Nanobody design against a DUF1488 protein

A phenylalanine on a strand near the C-terminus marks the binding site of this target, a DUF1488 domain-containing protein from Hyphomicrobiales. The binder is a 120-residue nanobody, numbered sequentially rather than by an antibody scheme. All structures and outcomes here are computer predictions, not measurements of binding.

Target sequence: MMAISFPNTSRSYDPLKRCVRFWGYDSTFEISFYLAEDALQKFSPQPQMDEAVSLSVFDGNRKRIERAAHAAYERQRRSFYMLSKADF

Starting nanobody: EVQLVESGGGLVQAGGSLRLSCAASGFTLSTAYTTWYRQAPGKEREWVAAIDRRGGTTYADSVKGRFTISRDNSKNTVYLQMNSLKPEDTAVYYCNVDRRIGPGEYDDYWGQGTQVTVSS

Predicted complex (target, then binder):
């Protein structure tokens, strides 16, 4: 069993930060993750990354994104992470 | 009412240093995620650094080793120490606070920004 899990399948787009938020849990502790637009562009290059496109790309790559989030958490335990294209 | 006030910006020569402050009222910063963003003219707002509720810090690659984010809980203030400043650091710097109000629910607050100008 992994140290961090992702039972909450919610995610949201933040247009000003240009990222998709999602959450992991280490026991009862909520860990915040942001997935930056450059990672979304790496998964599926698009001329525009509006909310609908960003969430669709996120949903199609969720397992890959969660593996990267797990790896980041194992490297250094924090409660907040910004994941970028460099993390994939 | 939650308010965030940035200060400490100004004009500085390349290689110089500035310390930005983000003073909060209406809530306790140690219960929230605090992030510095910056926006240069004609560009999108860019993430710079963050400090989490437990004091863990993260930095954008472009500022690692030069910028340090910290928090003084007694003053309810987050700081951004900016060293070895470059002209490309010229931007309006914004304090952002992300307060958890429930599972997956957050209130998001922004300050008005403070201008940093780095001359060559």
């Amino acid at each position: 069993m992994m140290a961090i899990s992702f039972p909450n399948t919610s995610r949201s787009y933040d247009p000003l930060k240009r990222c998709v938020r999602f959450w992991g849990y280490d026991s009862t502790f909520e860990i915040s993750f942001y997935l930056a637009e450059d990672a979304l562009q790496k998964f599926s290059p698009q001329p525009q990354m509006d909310e609908a496109v960003s969430l669709s790309v996120f949903d199609g790559n969720r397992k890959r994104i969660e593996r990267a989030a797990h790896a980041a958490y194992e490297r250094q335990r924090r409660s907040f992470y910004m994941l970028s294209k460099a993390d994939f | 009412e939650v308010q965030l006030v940035e200060s400490g910006g100004g004009l500085v020569q390349a290689g110089g240093s500035l310390r930005l402050s983000c003073a909060a009222s209406g809530f306790t910063l140690s219960t929230a995620y605090t992030t510095w963003y910056r926006q240069a003219p004609g560009k999108e707002r860019e993430w710079v650094a963050a400090i989490d509720r437990r004091g863990g810090t993260t930095y954008a690659d472009s500022v690692k080793g030069r910028f340090t984010i910290s928090r003084d809980n007694s003053k309810n203030t987050v700081y951004l120490q900016m060293n070895s400043l470059k002209p490309e650091d010229t931007a309006v710097y914004y304090c952002n606070v992300d307060r958890r109000i429930g599972p997956g629910e957050y209130d998001d607050y922004w300050g008005q920004g403070t201008q940093v100008t780095v001359s060559s």

Target Phe80 lies beside Met82 and a loop bearing Arg78 and Ser79, which the binder approaches with CDR1 and CDR2. CDR3 faces target Lys17, Arg21, Trp23, Glu30, Ser32 and Tyr34. Each mutant carries changes to the binder and is compared with the template, the best design so far.

1. Problem: What does A50D+Y106N do to the starting design? Solution: The modelled interface deteriorates sharply, and the mutant cannot be placed reliably. In the template, CDR2 Ala50 touches target Phe80, while CDR3 Tyr106 lies against target Arg21 and Trp23 and hydrogen bonds to Glu30 and Ser32. A charge beside Phe80 or the loss of the tyrosine ring could each be costly. Neither change is kept.

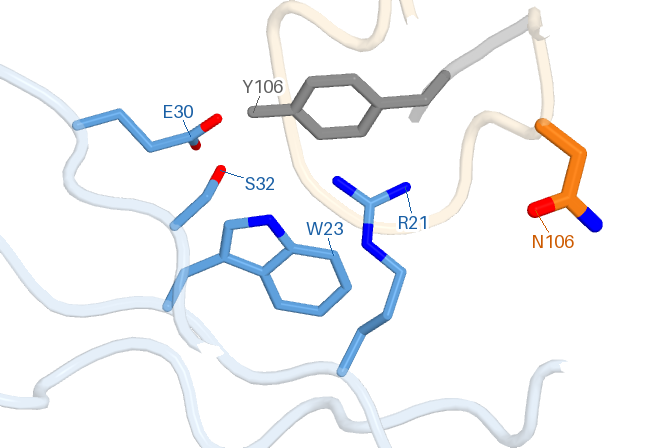
Y106N laid onto the earlier pose near Arg21, Trp23, Glu30 and Ser32, with the old side chain gray, the new one orange and target residues blue. Each close-up shows one of several predicted models, with close polar atoms joined by dashes; some don't hold up in repeat predictions, and the text doesn't count them.

2. Problem: How does T58Y in CDR2 fare? Solution: The modelled interface deteriorates. Binder Thr58 rests against target Arg78, but the mutant's pose is too uncertain to give contacts for Tyr58. The ring may be too bulky here. Threonine stays.

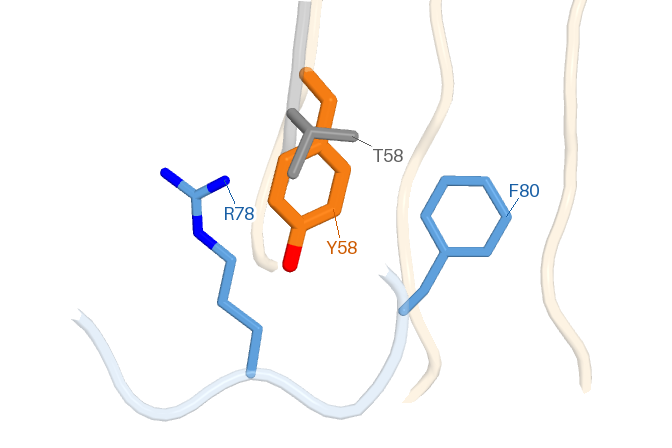
T58Y with target Arg78 and Phe80.

3. Problem: What follows from G104H in CDR3? Solution: The modelled interface holds about level. The backbone hydrogen bond from binder Gly104 to target Glu30 gives way to histidine contacts, packing with target Trp23 and a hydrogen bond to Tyr25. Gain and loss appear to cancel, and the template is unchanged.

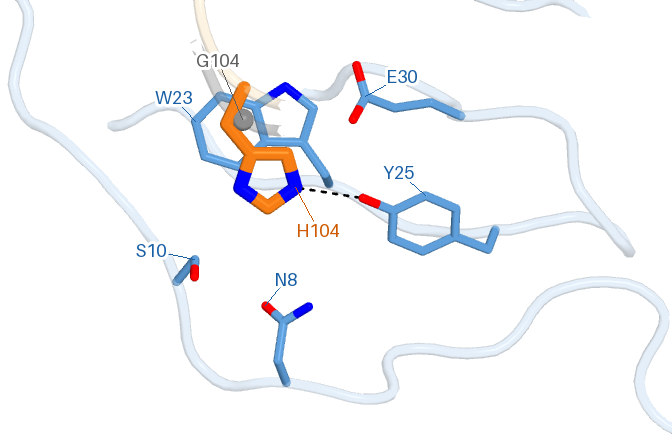
G104H with target Trp23, Tyr25 and Glu30.

4. Problem: What is the effect of D52G+P103I? Solution: A large deterioration leaves the modelled interface without a dependable pose. CDR2 Asp52 hydrogen bonds to the side chain and backbone of target Ser79, whereas CDR3 Pro103 only grazes target Glu30. Glycine removes the bonding side chain, and losing proline may loosen CDR3, so either could be responsible. Both are dropped.

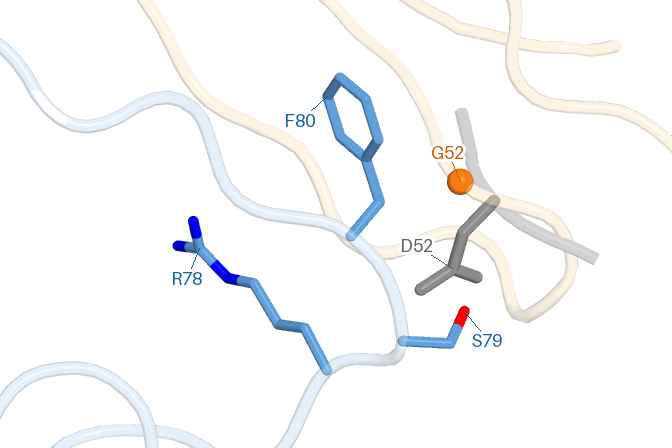
D52G with target Arg78, Ser79 and Phe80.

5. Problem: What happens with Y33Q+D98E? Solution: The modelled interface improves. In CDR1, Gln33 gives up the tyrosine's hydrogen bonds to target Ser32 and Ser79, stays against Phe80 and gains a hydrogen bond to Tyr34. In CDR3, Glu98 keeps the aspartate's salt bridges to target Lys17 and Arg21 and its bond to Tyr34, while the longer chain now also leans on that ring. Fuller engagement of Tyr34 may explain the gain, though the credit cannot be divided. This mutant becomes the template.

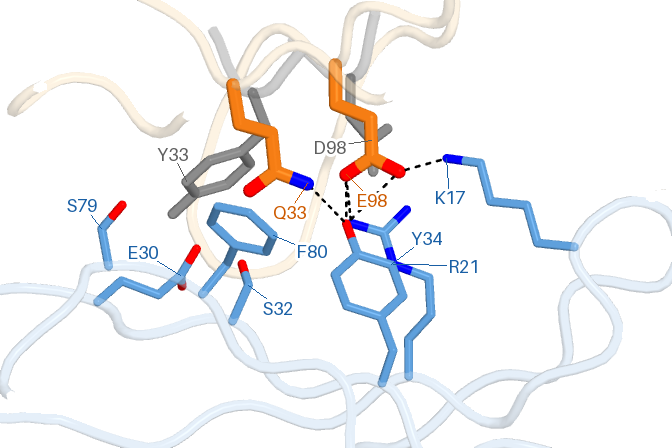
Y33Q+D98E with target Lys17, Arg21, Ser32, Tyr34, Ser79 and Phe80.

6. Problem: What does T58L do? Solution: It improves the modelled interface. Binder Thr58 touches target Phe80 in this template, and Leu58 spans both Phe80 and Met82. Leucine plausibly covers this nonpolar patch better than short threonine, without the bulk of tyrosine. Contacts also rearrange around target Leu16, Lys17 and Arg18, where binder Asn96 loses its hydrogen bond to Lys17 and Tyr37 gains one. T58L is carried forward.

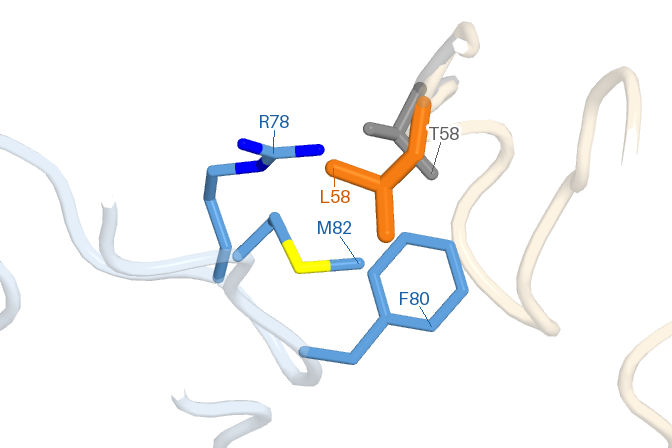
T58L with target Arg78, Phe80 and Met82, the old binder laid onto the new pose.

7. Problem: How does G102N in CDR3 compare? Solution: The modelled interface is essentially unchanged. Binder Gly102 only brushes target Glu30, and asparagine finds no lasting partner. Binder Gly104 and Tyr106 lose their hydrogen bonds to Glu30 at little apparent net cost. The template stands.

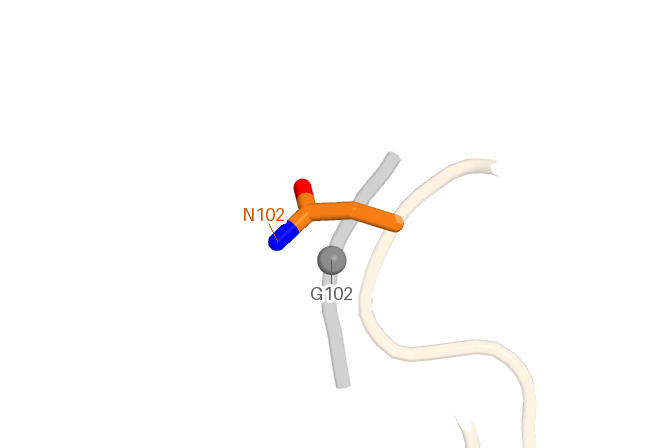
G102N, the old binder laid onto the new pose, with no target residue close enough to draw.

8. Problem: What about G102L? Solution: Again the modelled interface neither improves nor deteriorates appreciably. Leucine makes no consistent target contact, and the bond from binder Gly104 to target Glu30 lapses. With polar and nonpolar side chains faring alike, position 102 probably lies outside the working interface. Glycine stays.

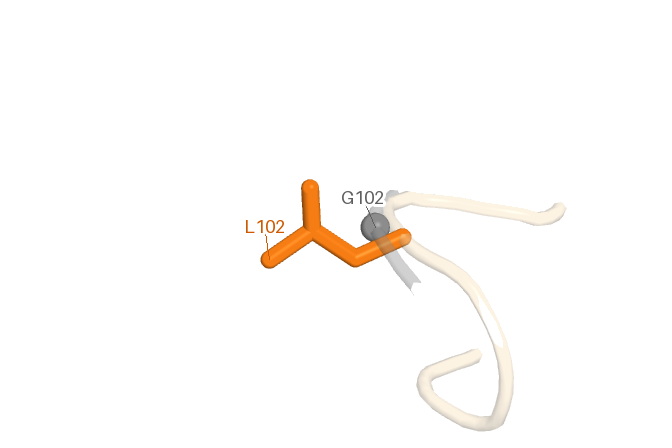
G102L, the old binder laid onto the new pose, with no target residue within drawing range.

9. Problem: What comes of Q33N? Solution: The modelled interface deteriorates. Binder Asn33 still touches target Phe80 but hydrogen bonds to Ser79 instead of Tyr34. Being one methylene shorter than glutamine, it seems unable to reach Tyr34, and the new bond evidently does not compensate. Gln33 is retained.

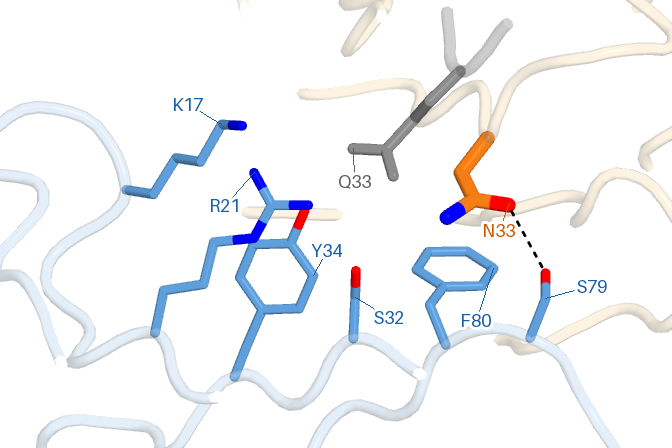
Q33N with target Tyr34, Ser79 and Phe80.

10. Problem: How does D52I+L58Q fare? Solution: The modelled interface deteriorates, and the pose shifts. Binder Ile52 lies against target Arg78 and Phe80 but cannot make the aspartate's hydrogen bond to Ser79. Gln58 exchanges leucine's packing with Phe80 and Met82 for a bond to the Met82 backbone. Binder Gln33 also loses its bond to target Tyr34. Any of these losses might matter, and the pair is discarded.

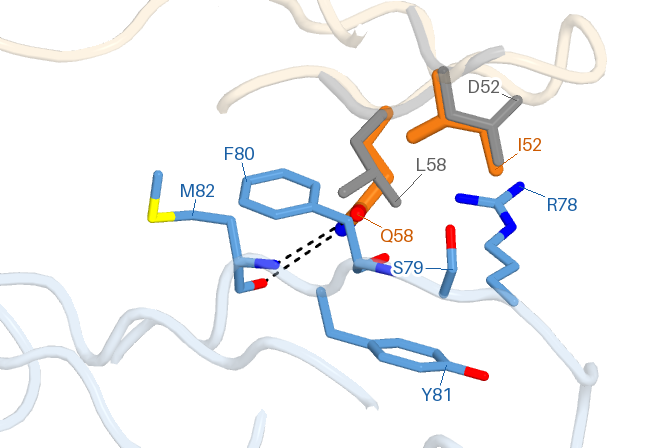
D52I+L58Q with target Arg78, Ser79, Phe80 and Met82, the old binder laid onto the new pose.

11. Problem: What results from Q33N+Y106I? Solution: Here the modelled interface deteriorates. Binder Asn33 touches only target Phe80. Ile106 keeps contact with target Arg21, but loses the tyrosine's packing with Trp23 and its hydrogen bonds to Trp23, Glu30 and Ser32. Since Q33N is unfavorable alone, the cost of Y106I is uncertain. Neither is adopted.

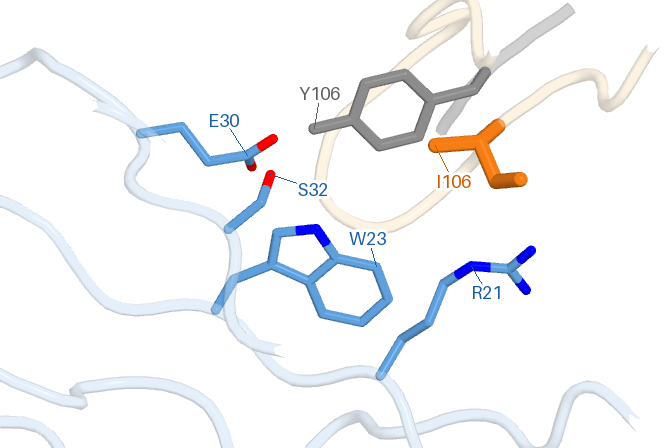
Y106I with target Arg21, Trp23, Glu30 and Ser32.

12. Problem: What does Q33L+G56R do? Solution: The modelled interface stays much the same. Binder Leu33 cannot hydrogen bond to target Tyr34, but nestles against it and Phe80. In CDR2, Gly56 hardly meets the target, while Arg56 bonds to the backbone of target Arg77. Nonpolar contact with Tyr34 may substitute for the hydrogen bond, or the arginine may offset a loss. The template remains.

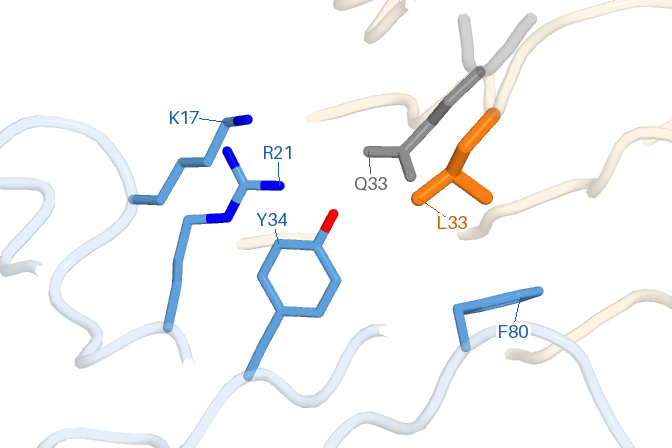
Q33L with target Lys17, Arg21, Tyr34 and Phe80.

13. Problem: What is the outcome of G56S+L58T? Solution: The pair makes the modelled interface deteriorate. Like glycine, binder Ser56 only skims target Arg78 and Phe80. Thr58 touches Phe80 and hydrogen bonds to Arg78, but gives up Met82. Undoing the earlier leucine gain is the likely cause, and both changes are left behind.

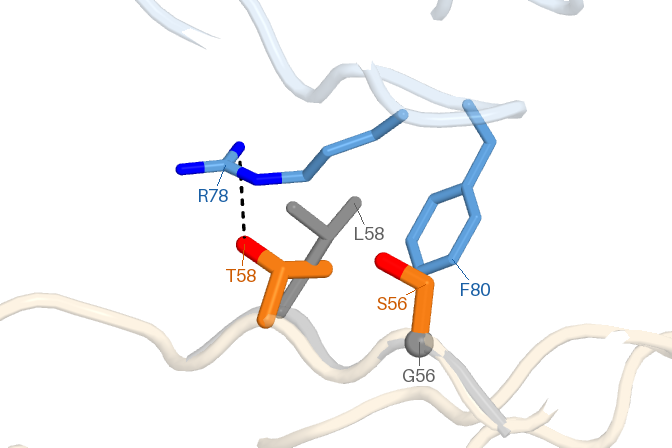
G56S+L58T with target Arg78 and Phe80, the old binder laid onto the new pose.

14. Problem: How does D52E+G56D compare? Solution: The modelled interface improves. Binder Glu52 keeps the aspartate's contact with target Phe80 but loses its hydrogen bond to Ser79. Asp56 forms a salt bridge with target Arg78, which glycine scarcely reached. An acid suits this arginine-bearing loop and plausibly helps, though neither change is tested alone. Both enter the template.

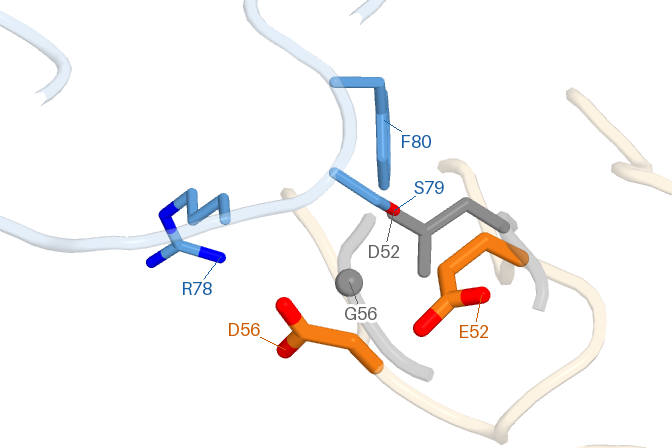
D52E+G56D with target Arg78, Ser79 and Phe80.

15. Problem: What happens with L58V+G104S? Solution: The modelled interface deteriorates greatly. Binder Val58 touches target Arg78 and Phe80 but falls short of Met82. Ser104 preserves the backbone bond to target Glu30 and adds contact with Trp23. Losing Met82 fits the earlier results at position 58, but the contacts do not fully explain so large a drop, and serine may contribute. The template is kept.

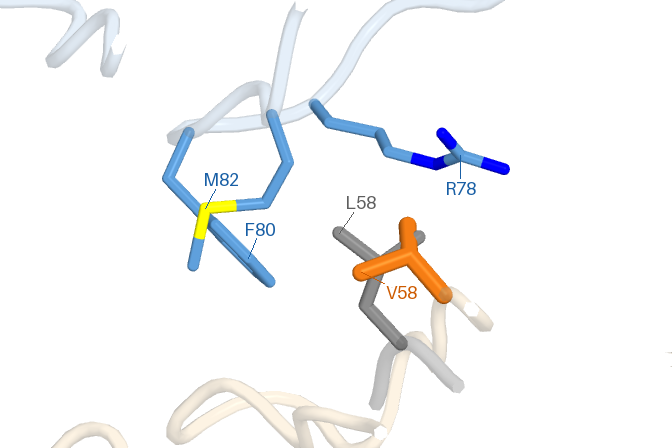
L58V with target Arg78, Phe80 and Met82.

16. Problem: What does Q33N do in the current template? Solution: Once more, the modelled interface deteriorates. Binder Asn33 keeps target Phe80 but loses the hydrogen bond to Tyr34, and binder Leu58 slips away from target Met82. This supports the inference that asparagine is too short here. Glutamine stays.

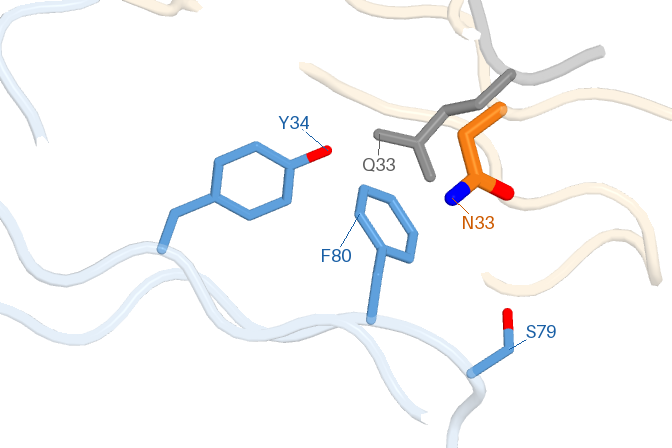
Q33N with target Tyr34, Ser79 and Phe80.

17. Problem: What follows from T57I in CDR2? Solution: The modelled interface improves. Threonine and isoleucine make the same backbone hydrogen bond to target Arg78, so the contacts do not explain the gain. Isoleucine might help settle the shape of CDR2, but that is conjecture. T57I joins the template.

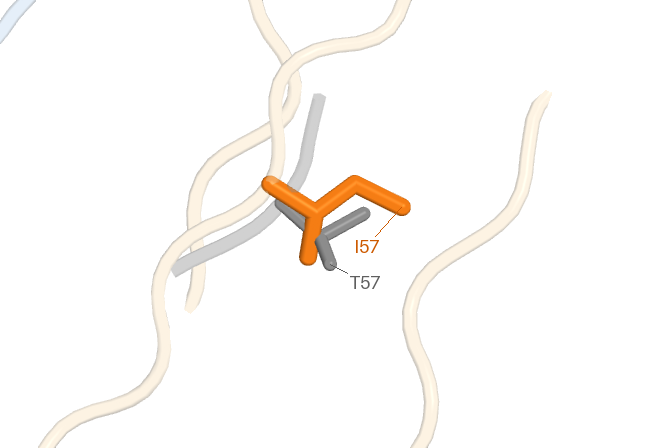
T57I, with no target residue near enough to be drawn.

18. Problem: How does D56N+G104Y fare? Solution: A steep deterioration of the modelled interface follows. In this template, binder Asp56 lies against target Arg78 and Phe80, forms a salt bridge with Arg78 and hydrogen bonds to Ser79. Neutral Asn56 only grazes Ser79 and Phe80. Tyr104 trades the backbone bond to target Glu30 for contacts with Asn8, Ser10, Trp23 and Tyr25. The lost charge is a plausible cause, although the bulky ring may also disturb CDR3. Neither change is kept.

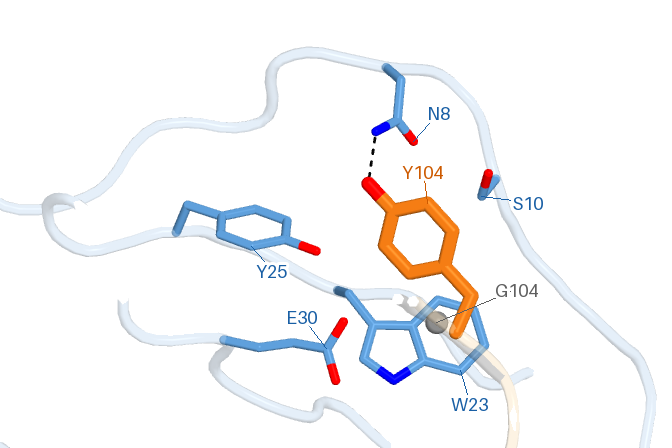
G104Y with target Asn8, Ser10, Trp23, Tyr25 and Glu30.

The best design is mutant 17, carrying Y33Q+D52E+G56D+T57I+T58L+D98E. Its modelled interface is confidently predicted and greatly improved over the start.

Final nanobody: EVQLVESGGGLVQAGGSLRLSCAASGFTLSTAQTTWYRQAPGKEREWVAAIERRGDILYADSVKGRFTISRDNSKNTVYLQMNSLKPEDTAVYYCNVERRIGPGEYDDYWGQGTQVTVSS

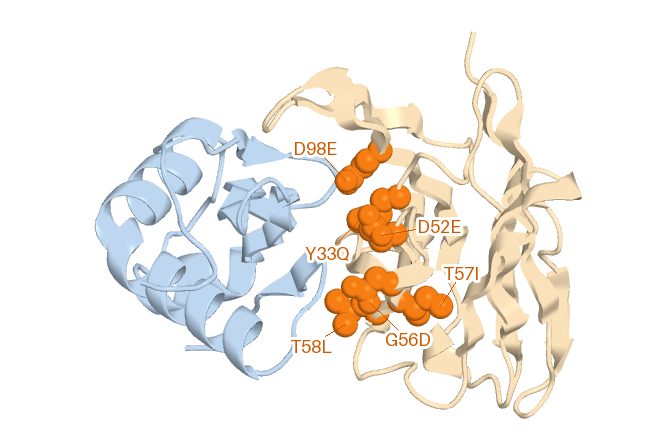
The whole final complex, with the target pale blue, the binder pale orange and side chains that differ from the start as orange spheres.

The predictions favor a binder that surrounds target Phe80, here with Gln33, Ala50, Glu52, Asp56 and Leu58, and covers Met82 with Leu58 and framework Trp47. The clearest preferences are leucine at binder position 58, isoleucine at 57, and a side chain at 33 that reaches target Tyr34, such as glutamine or possibly leucine. With less certainty, since the changes come in pairs, they favor an acid at 56 facing target Arg78 and glutamate at 98 facing Lys17, Arg21 and Tyr34. Binder Tyr106 against target Arg21 and Trp23 appears worth preserving. The salt bridges from binder Arg100 to target Glu30 and from binder Asp108 to target Lys17 are present in the final model but untested.

The predictions disfavor asparagine at binder position 33 and tyrosine or threonine at 58. Valine or glutamine at 58, aspartate at 50, glycine or isoleucine at 52, asparagine at 56, isoleucine at 103, serine or tyrosine at 104, and smaller residues at 106 appear only in unfavorable pairs, so they warrant caution. Asparagine or leucine at 102 and histidine at 104 bring no predicted benefit.